# Designing a minibinder for a histidine-containing phosphotransfer protein

The target is a histidine-containing phosphotransfer protein from the mimosoid clade.

Target sequence: MTLQILKGLHQDYLNSLLDEGILNEQFNRIHSERRNEEPADSVVKLIESYFKDVEAILSDLSSHDDNKSKIDLTKLSALAREIQDKSKSIGAEHVKNACPPLIEACEENHKRKFDRSLMWVTTEFSSTKTKLEAYVRMERRIMRYTEPRVESSSSSS

Starting binder sequence: MSLREVRADVADLEFIEKGVLESLMAKYLKAKGEGDERLARRVRNEMKGAIALFKAQRDEVRAML

Every structure and binding outcome here is a computed prediction, and none has been measured.

## Binder helix 1 and the target residues it faces

Say we engineer Asp12Thr and Leu53Phe into the starting binder, our first baseline. Gain, loss, or no real change in binding? A large predicted loss. In the baseline, binder Asp12 forms a salt bridge with target Arg137, and binder Leu53 rests on target Ile5 and Leu9. The new design cannot be placed reliably on the target. Threonine has no charge to offer the arginine, but we cannot divide the blame between substitutions made together.

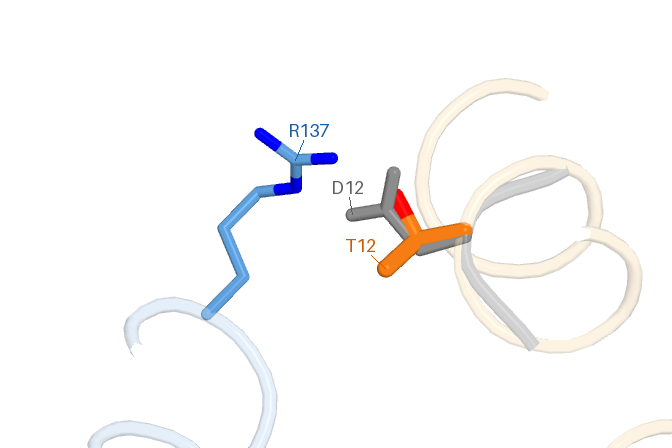
Asp12Thr near target Arg137, with the variant laid onto the earlier pose, the old side chain gray, the new one orange and the target's residues blue. In every panel, a dashed line is a polar contact in that particular model; only those that persist from model to model count as bonds in the text.

If we introduce Ser23Ala, should we expect the binder to improve? Yes, improvement is expected. Binder Ser23 touches target Ser16 and hydrogen-bonds to target Asp19, whereas alanine lies against target Tyr13, and the binder shifts. Its Leu13 gains contact with target Arg141, and its Phe15 with Glu133 and Arg137. Meanwhile, binder Ile16 and Val20 leave target Tyr13, and Val20 also leaves target Asp12. A small nonpolar side chain may permit a better overall fit. This design becomes the baseline.

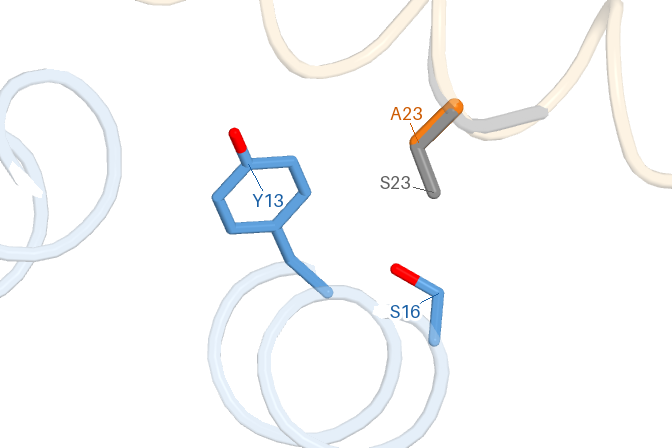
Ser23Ala beside target Tyr13 and Ser16, with the old binder laid onto the new pose.

Briefly, what do Phe15His and Glu46Lys do to predicted binding? They impair it severely. Binder Phe15 covers target Glu133, Ala134 and Arg137, while histidine keeps only Arg137. Binder Lys46 turns a like-charge encounter with target Asp12 into a salt bridge, which looks helpful. The lost ring contacts may outweigh it, although neither substitution is tested alone.

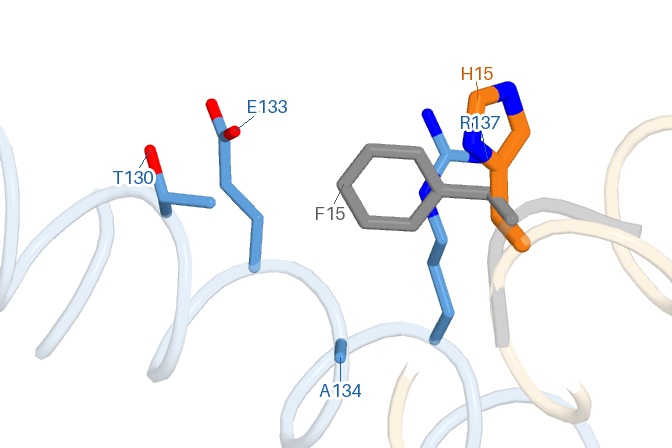
Phe15His with target Thr130, Glu133, Ala134 and Arg137.

Suppose we make Asp12Glu in the binder. Gain, loss, or little difference? A predicted loss. In the baseline's shifted pose, Asp12 forms salt bridges with target Arg137 and Arg141. Glutamate still leans on Arg137, but pairs its charge with Arg141 and Arg144. Its extra methylene seems to carry the carboxylate away from the better location, so charge alone is not enough.

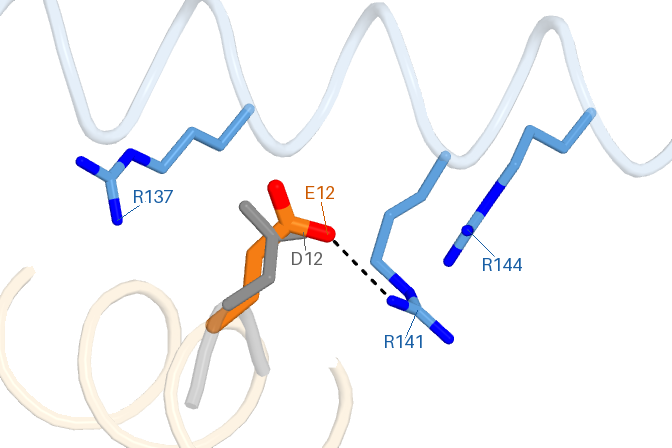
Asp12Glu among target Arg137, Arg141 and Arg144.

Should we expect Phe15Tyr to improve the binder? No, expect a decline. Tyrosine keeps the ring's contacts with target Glu133, Ala134 and Arg137 and adds a hydrogen bond to the backbone of target Thr130. These contacts do not explain the decline. One possibility is that stripping water from the hydroxyl costs more than the new bond repays.

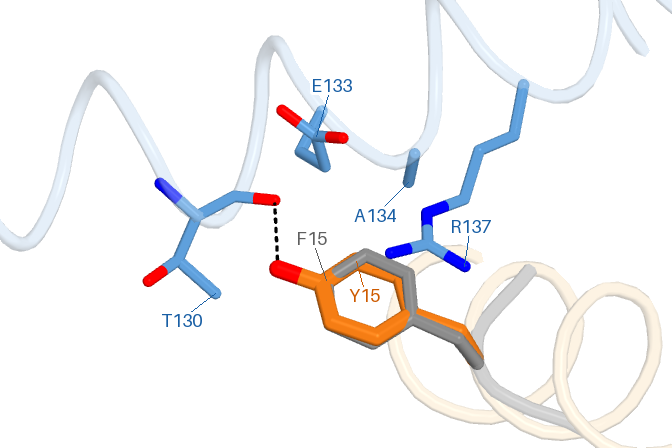
Phe15Tyr with target Thr130, Glu133, Ala134 and Arg137.

## Both binder helices around target Arg141

What does Gln57Leu do to binding? It greatly impairs it, the model predicts. Gln57, on binder helix 2, only grazes target Thr2, Arg141 and Tyr145, yet with leucine there is no dependable bound structure. Such light contacts hardly account for so large an effect, though these polar neighbours may suit an amide better than a branched hydrocarbon.

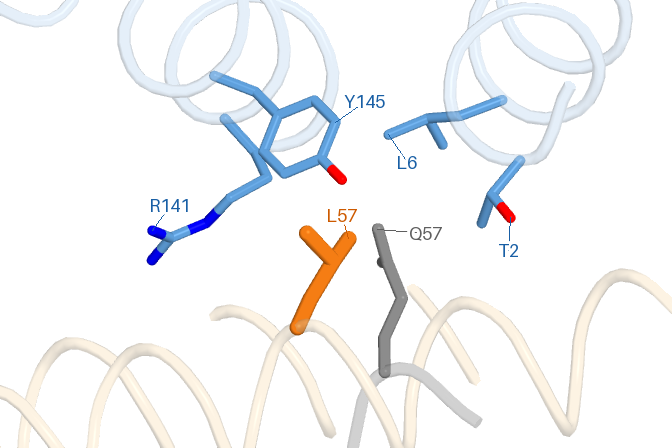
Gln57Leu near target Thr2, Leu6, Arg141 and Tyr145.

Say we build in Asp12Gln and Val20Met. Does predicted binding rise, fall or hold? It falls steeply. The baseline has binder Asp12 paired with target Arg137 and Arg141, and binder Val20 against target Met138. Where the new design sits is uncertain. Glutamine gives up the charge and methionine may crowd the space that valine fills, so either or both could be responsible.

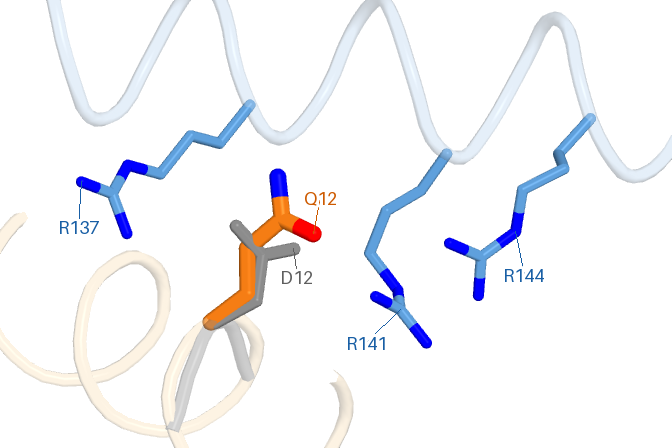
Asp12Gln near target Arg137, Arg141 and Arg144, with the variant laid onto the earlier pose.

If we introduce Leu13Tyr with Met64Thr, should the binder improve? No, expect a sharp decline. Binder Leu13 lies along target Arg141, while binder Met64 has no lasting contact with the target. The model finds no convincing arrangement for this design. The bulkier ring at an interface position is the natural suspect, but threonine could also weaken helix 2.

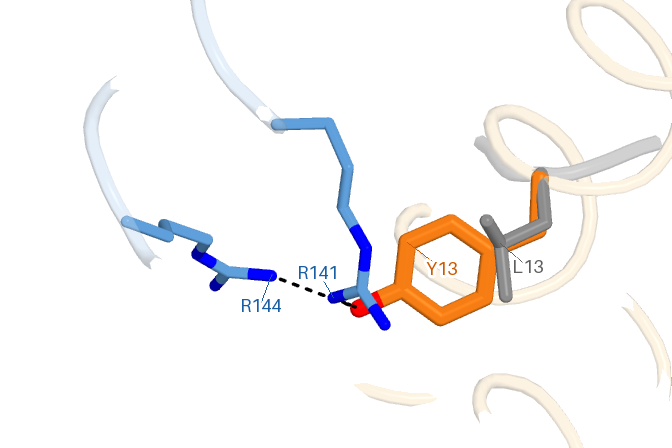
Leu13Tyr beside target Arg141 and Arg144.

## The target's N-terminal helix and the wider binder surface

In short, Leu53Phe alone and binding? A large predicted improvement. Binder Leu53 touches target Ile5 and Leu6, and phenylalanine keeps these while extending to Thr2 and Leu9, although binder Ala50 loses its contact with Leu9. The broad ring appears to cover this mostly hydrophobic patch more fully, and the design becomes the baseline. It also casts suspicion on Asp12Thr in our first design, with the caveat that Ala23 was absent there.

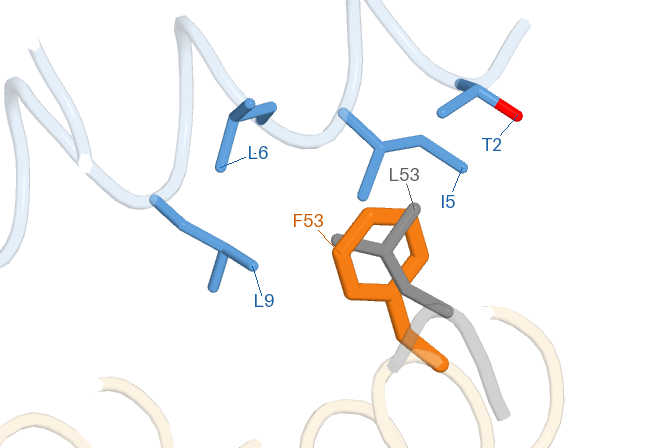
Leu53Phe with target Thr2, Ile5, Leu6 and Leu9.

Say we engineer Ala11Glu into this baseline. Gain, loss, or no real change? No real change is predicted. Neither alanine nor glutamate at this helix 1 position holds a contact with the target, so the added charge apparently finds no partner. Ala11 stays.

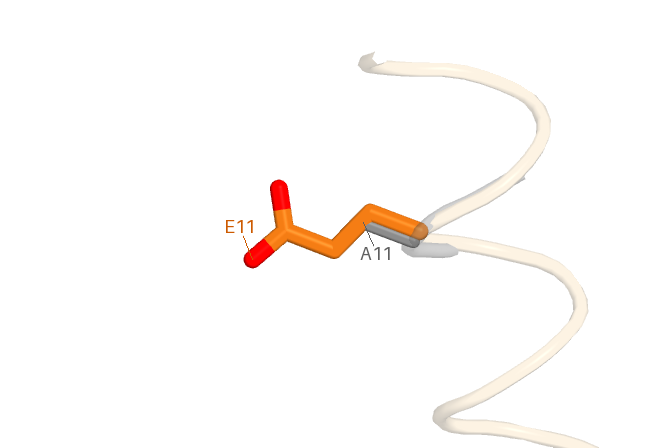
Ala11Glu, with no target residue close enough to be drawn.

Would Ala26Leu together with Phe54Leu improve the binder? No, a large decline is expected. Binder Ala26 just brushes target Glu20, and binder Phe54 sits against target Leu9. With both replaced, the binder has no well-defined position. Leucine might be too large beside Glu20, too small to replace the ring on Leu9, or both.

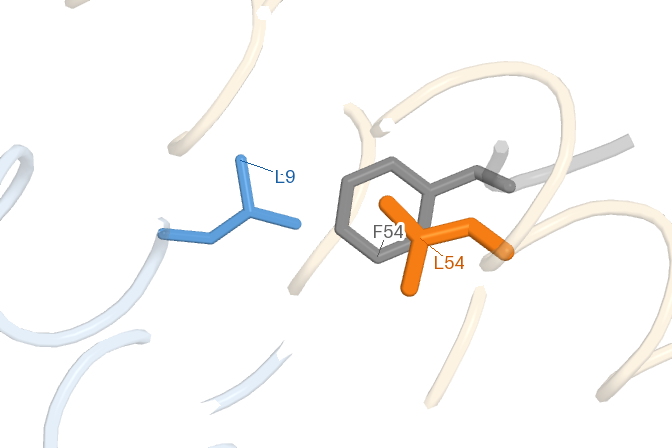
Phe54Leu beside target Leu9.

Briefly, how does Asp59Glu affect binding? It has no appreciable predicted effect. This helix 2 position makes no persistent target contact with either acid. The same lengthening that is costly at binder position 12 seems harmless where there are no salt bridges to the target to rearrange. The baseline keeps Asp59.

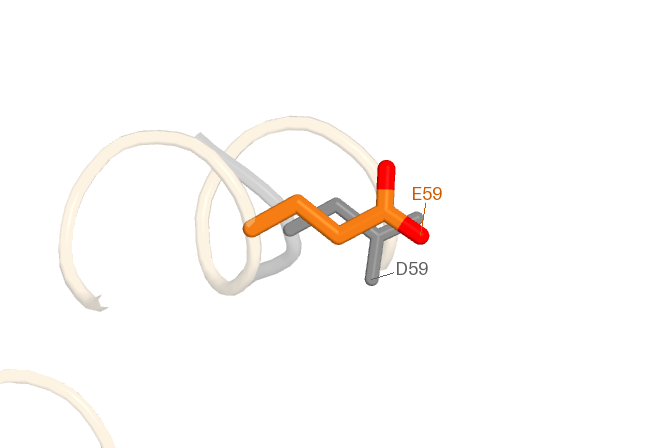
Asp59Glu, with no target residue near enough to show.

## Along binder helix 1

Suppose we combine Asp9Glu and Leu24Lys. Gain, loss, or much the same? A predicted gain. Binder Glu9 keeps the salt bridges that aspartate makes with target Arg141 and Arg144, but loses a backbone hydrogen bond to Arg141. Binder Leu24 has no regular partner, whereas lysine forms a salt bridge with target Asp12. Elsewhere, binder Phe53 loses touch with target Leu6. The new charge pair is a plausible cause, though this design alone cannot establish that. Both substitutions enter the baseline.

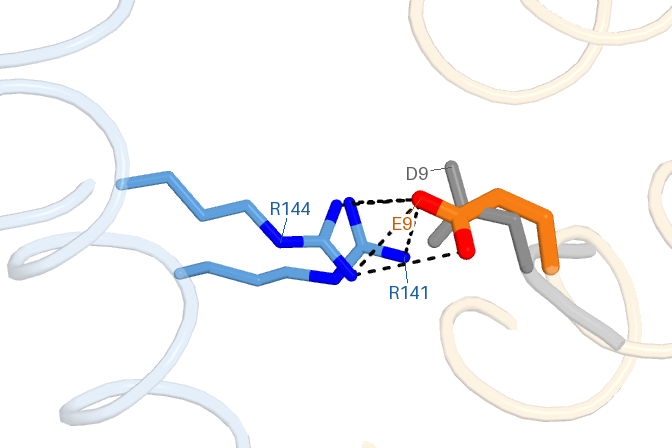
Asp9Glu with target Arg141 and Arg144.

If we introduce Asp12Gln by itself, should we expect a better binder? No, expect a much worse one. Binder Asp12 lies against target Arg137 and forms salt bridges with it and Arg141, while glutamine only skims them. Here the substitution is isolated, and the likely lesson is that a neutral amide cannot replace a short carboxylate between these arginines. That also fits the designs carrying threonine or glutamate here.

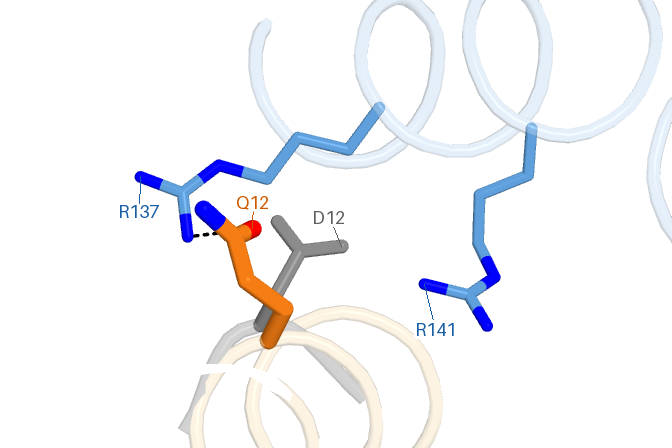
Asp12Gln with target Arg137 and Arg141.

And Ile16Trp, what does it do to binding? It is predicted to impair it badly. Binder Ile16 nestles against target Arg137 and Met138, and with tryptophan the model cannot settle on a complex. The indole is probably too bulky for this space in the middle of the interface.

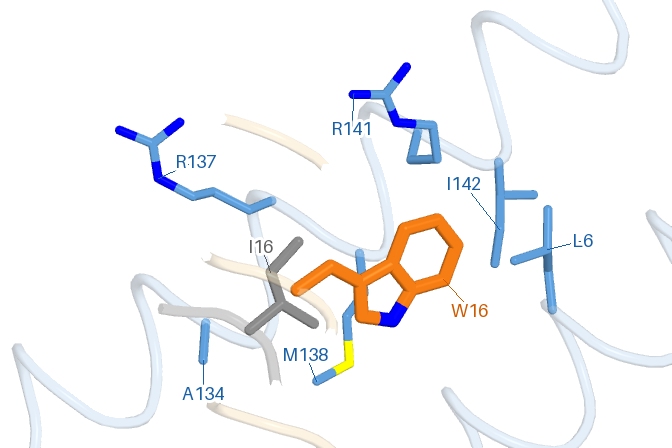
Ile16Trp amid target Leu6, Ala134, Arg137, Met138, Arg141 and Ile142.

Say we put Glu34Gln into the binder. Stronger, weaker, or about the same? About the same, by prediction. Neither side chain engages the target consistently from this far end of helix 1, so the charge seems to matter little. Glu34 remains in the baseline.

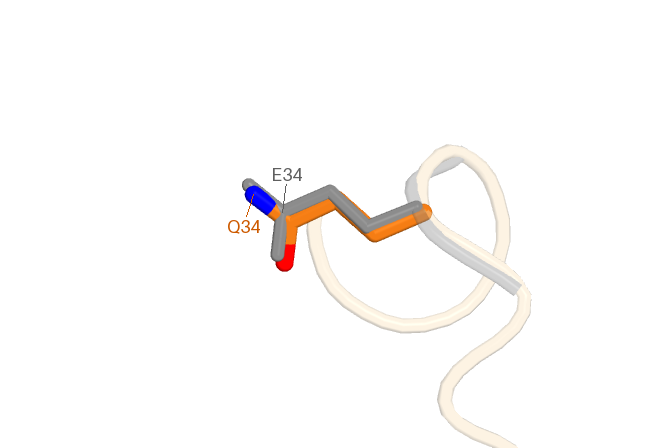
Glu34Gln, with no target residue within drawing range.

If we make Glu9Asp, restoring the starting residue, should the binder improve? No, expect no meaningful change. Either acid forms salt bridges with target Arg141 and Arg144, and the baseline keeps Glu9. Because binder Lys24 is present in both designs, this comparison suggests that Leu24Lys supplies most of the earlier joint gain.

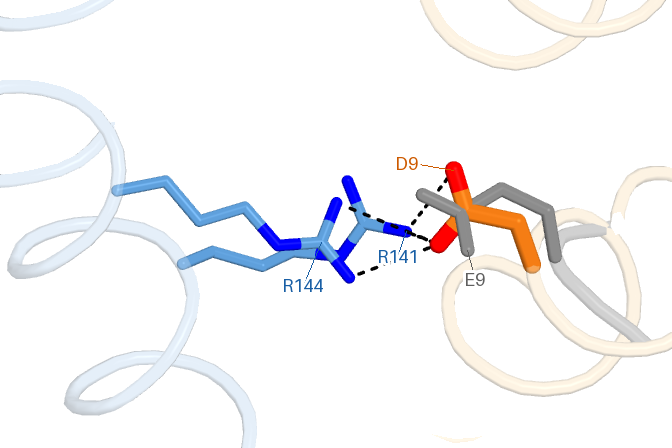
Glu9Asp with target Arg141 and Arg144.

## The whole interface

The best design carries Asp9Glu, Ser23Ala, Leu24Lys and Leu53Phe. It is predicted to bind far better than the starting binder, and its interface is modelled with confidence.

Final binder sequence: MSLREVRAEVADLEFIEKGVLEAKMAKYLKAKGEGDERLARRVRNEMKGAIAFFKAQRDEVRAML

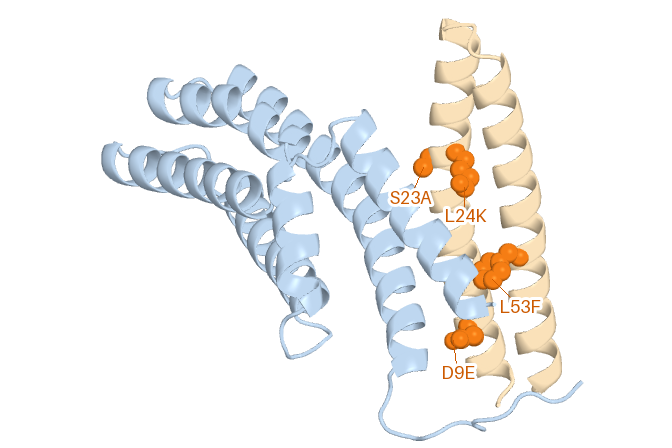
The final complex, with the target pale blue, the binder pale orange and the side chains that differ from the start shown as orange spheres.

So what does this target want from a binder? The predictions favor acids facing target Arg137, Arg141 and Arg144. Binder position 9 accepts aspartate or glutamate, but position 12 prefers aspartate to every alternative tried. Around those charges, the favored design has nonpolar side chains: Leu13 along target Arg141, Phe15 over target Glu133, Ala134 and Arg137, and Ile16 and Val20 against target Met138.

On the target's N-terminal helix, the predictions favor a small alanine at binder position 23 against Tyr13, and a phenylalanine at position 53 across Thr2, Ile5 and Leu9, with binder Phe54 alongside. A lysine at position 24, paired with target Asp12, probably helps too. Binder positions 11, 34 and 59 appear indifferent to the substitutions tried.

The predictions argue against neutralizing or lengthening binder Asp12, adding a hydroxyl to Phe15, enlarging Ile16 to tryptophan, or replacing Gln57 with leucine. Warnings about binder Tyr13, His15, Met20, Leu26 and Leu54 are less certain, because each appears only alongside another substitution. An added hydrogen bond or salt bridge is no guarantee of better predicted binding, and it seems most useful where it leaves the main nonpolar contacts in place.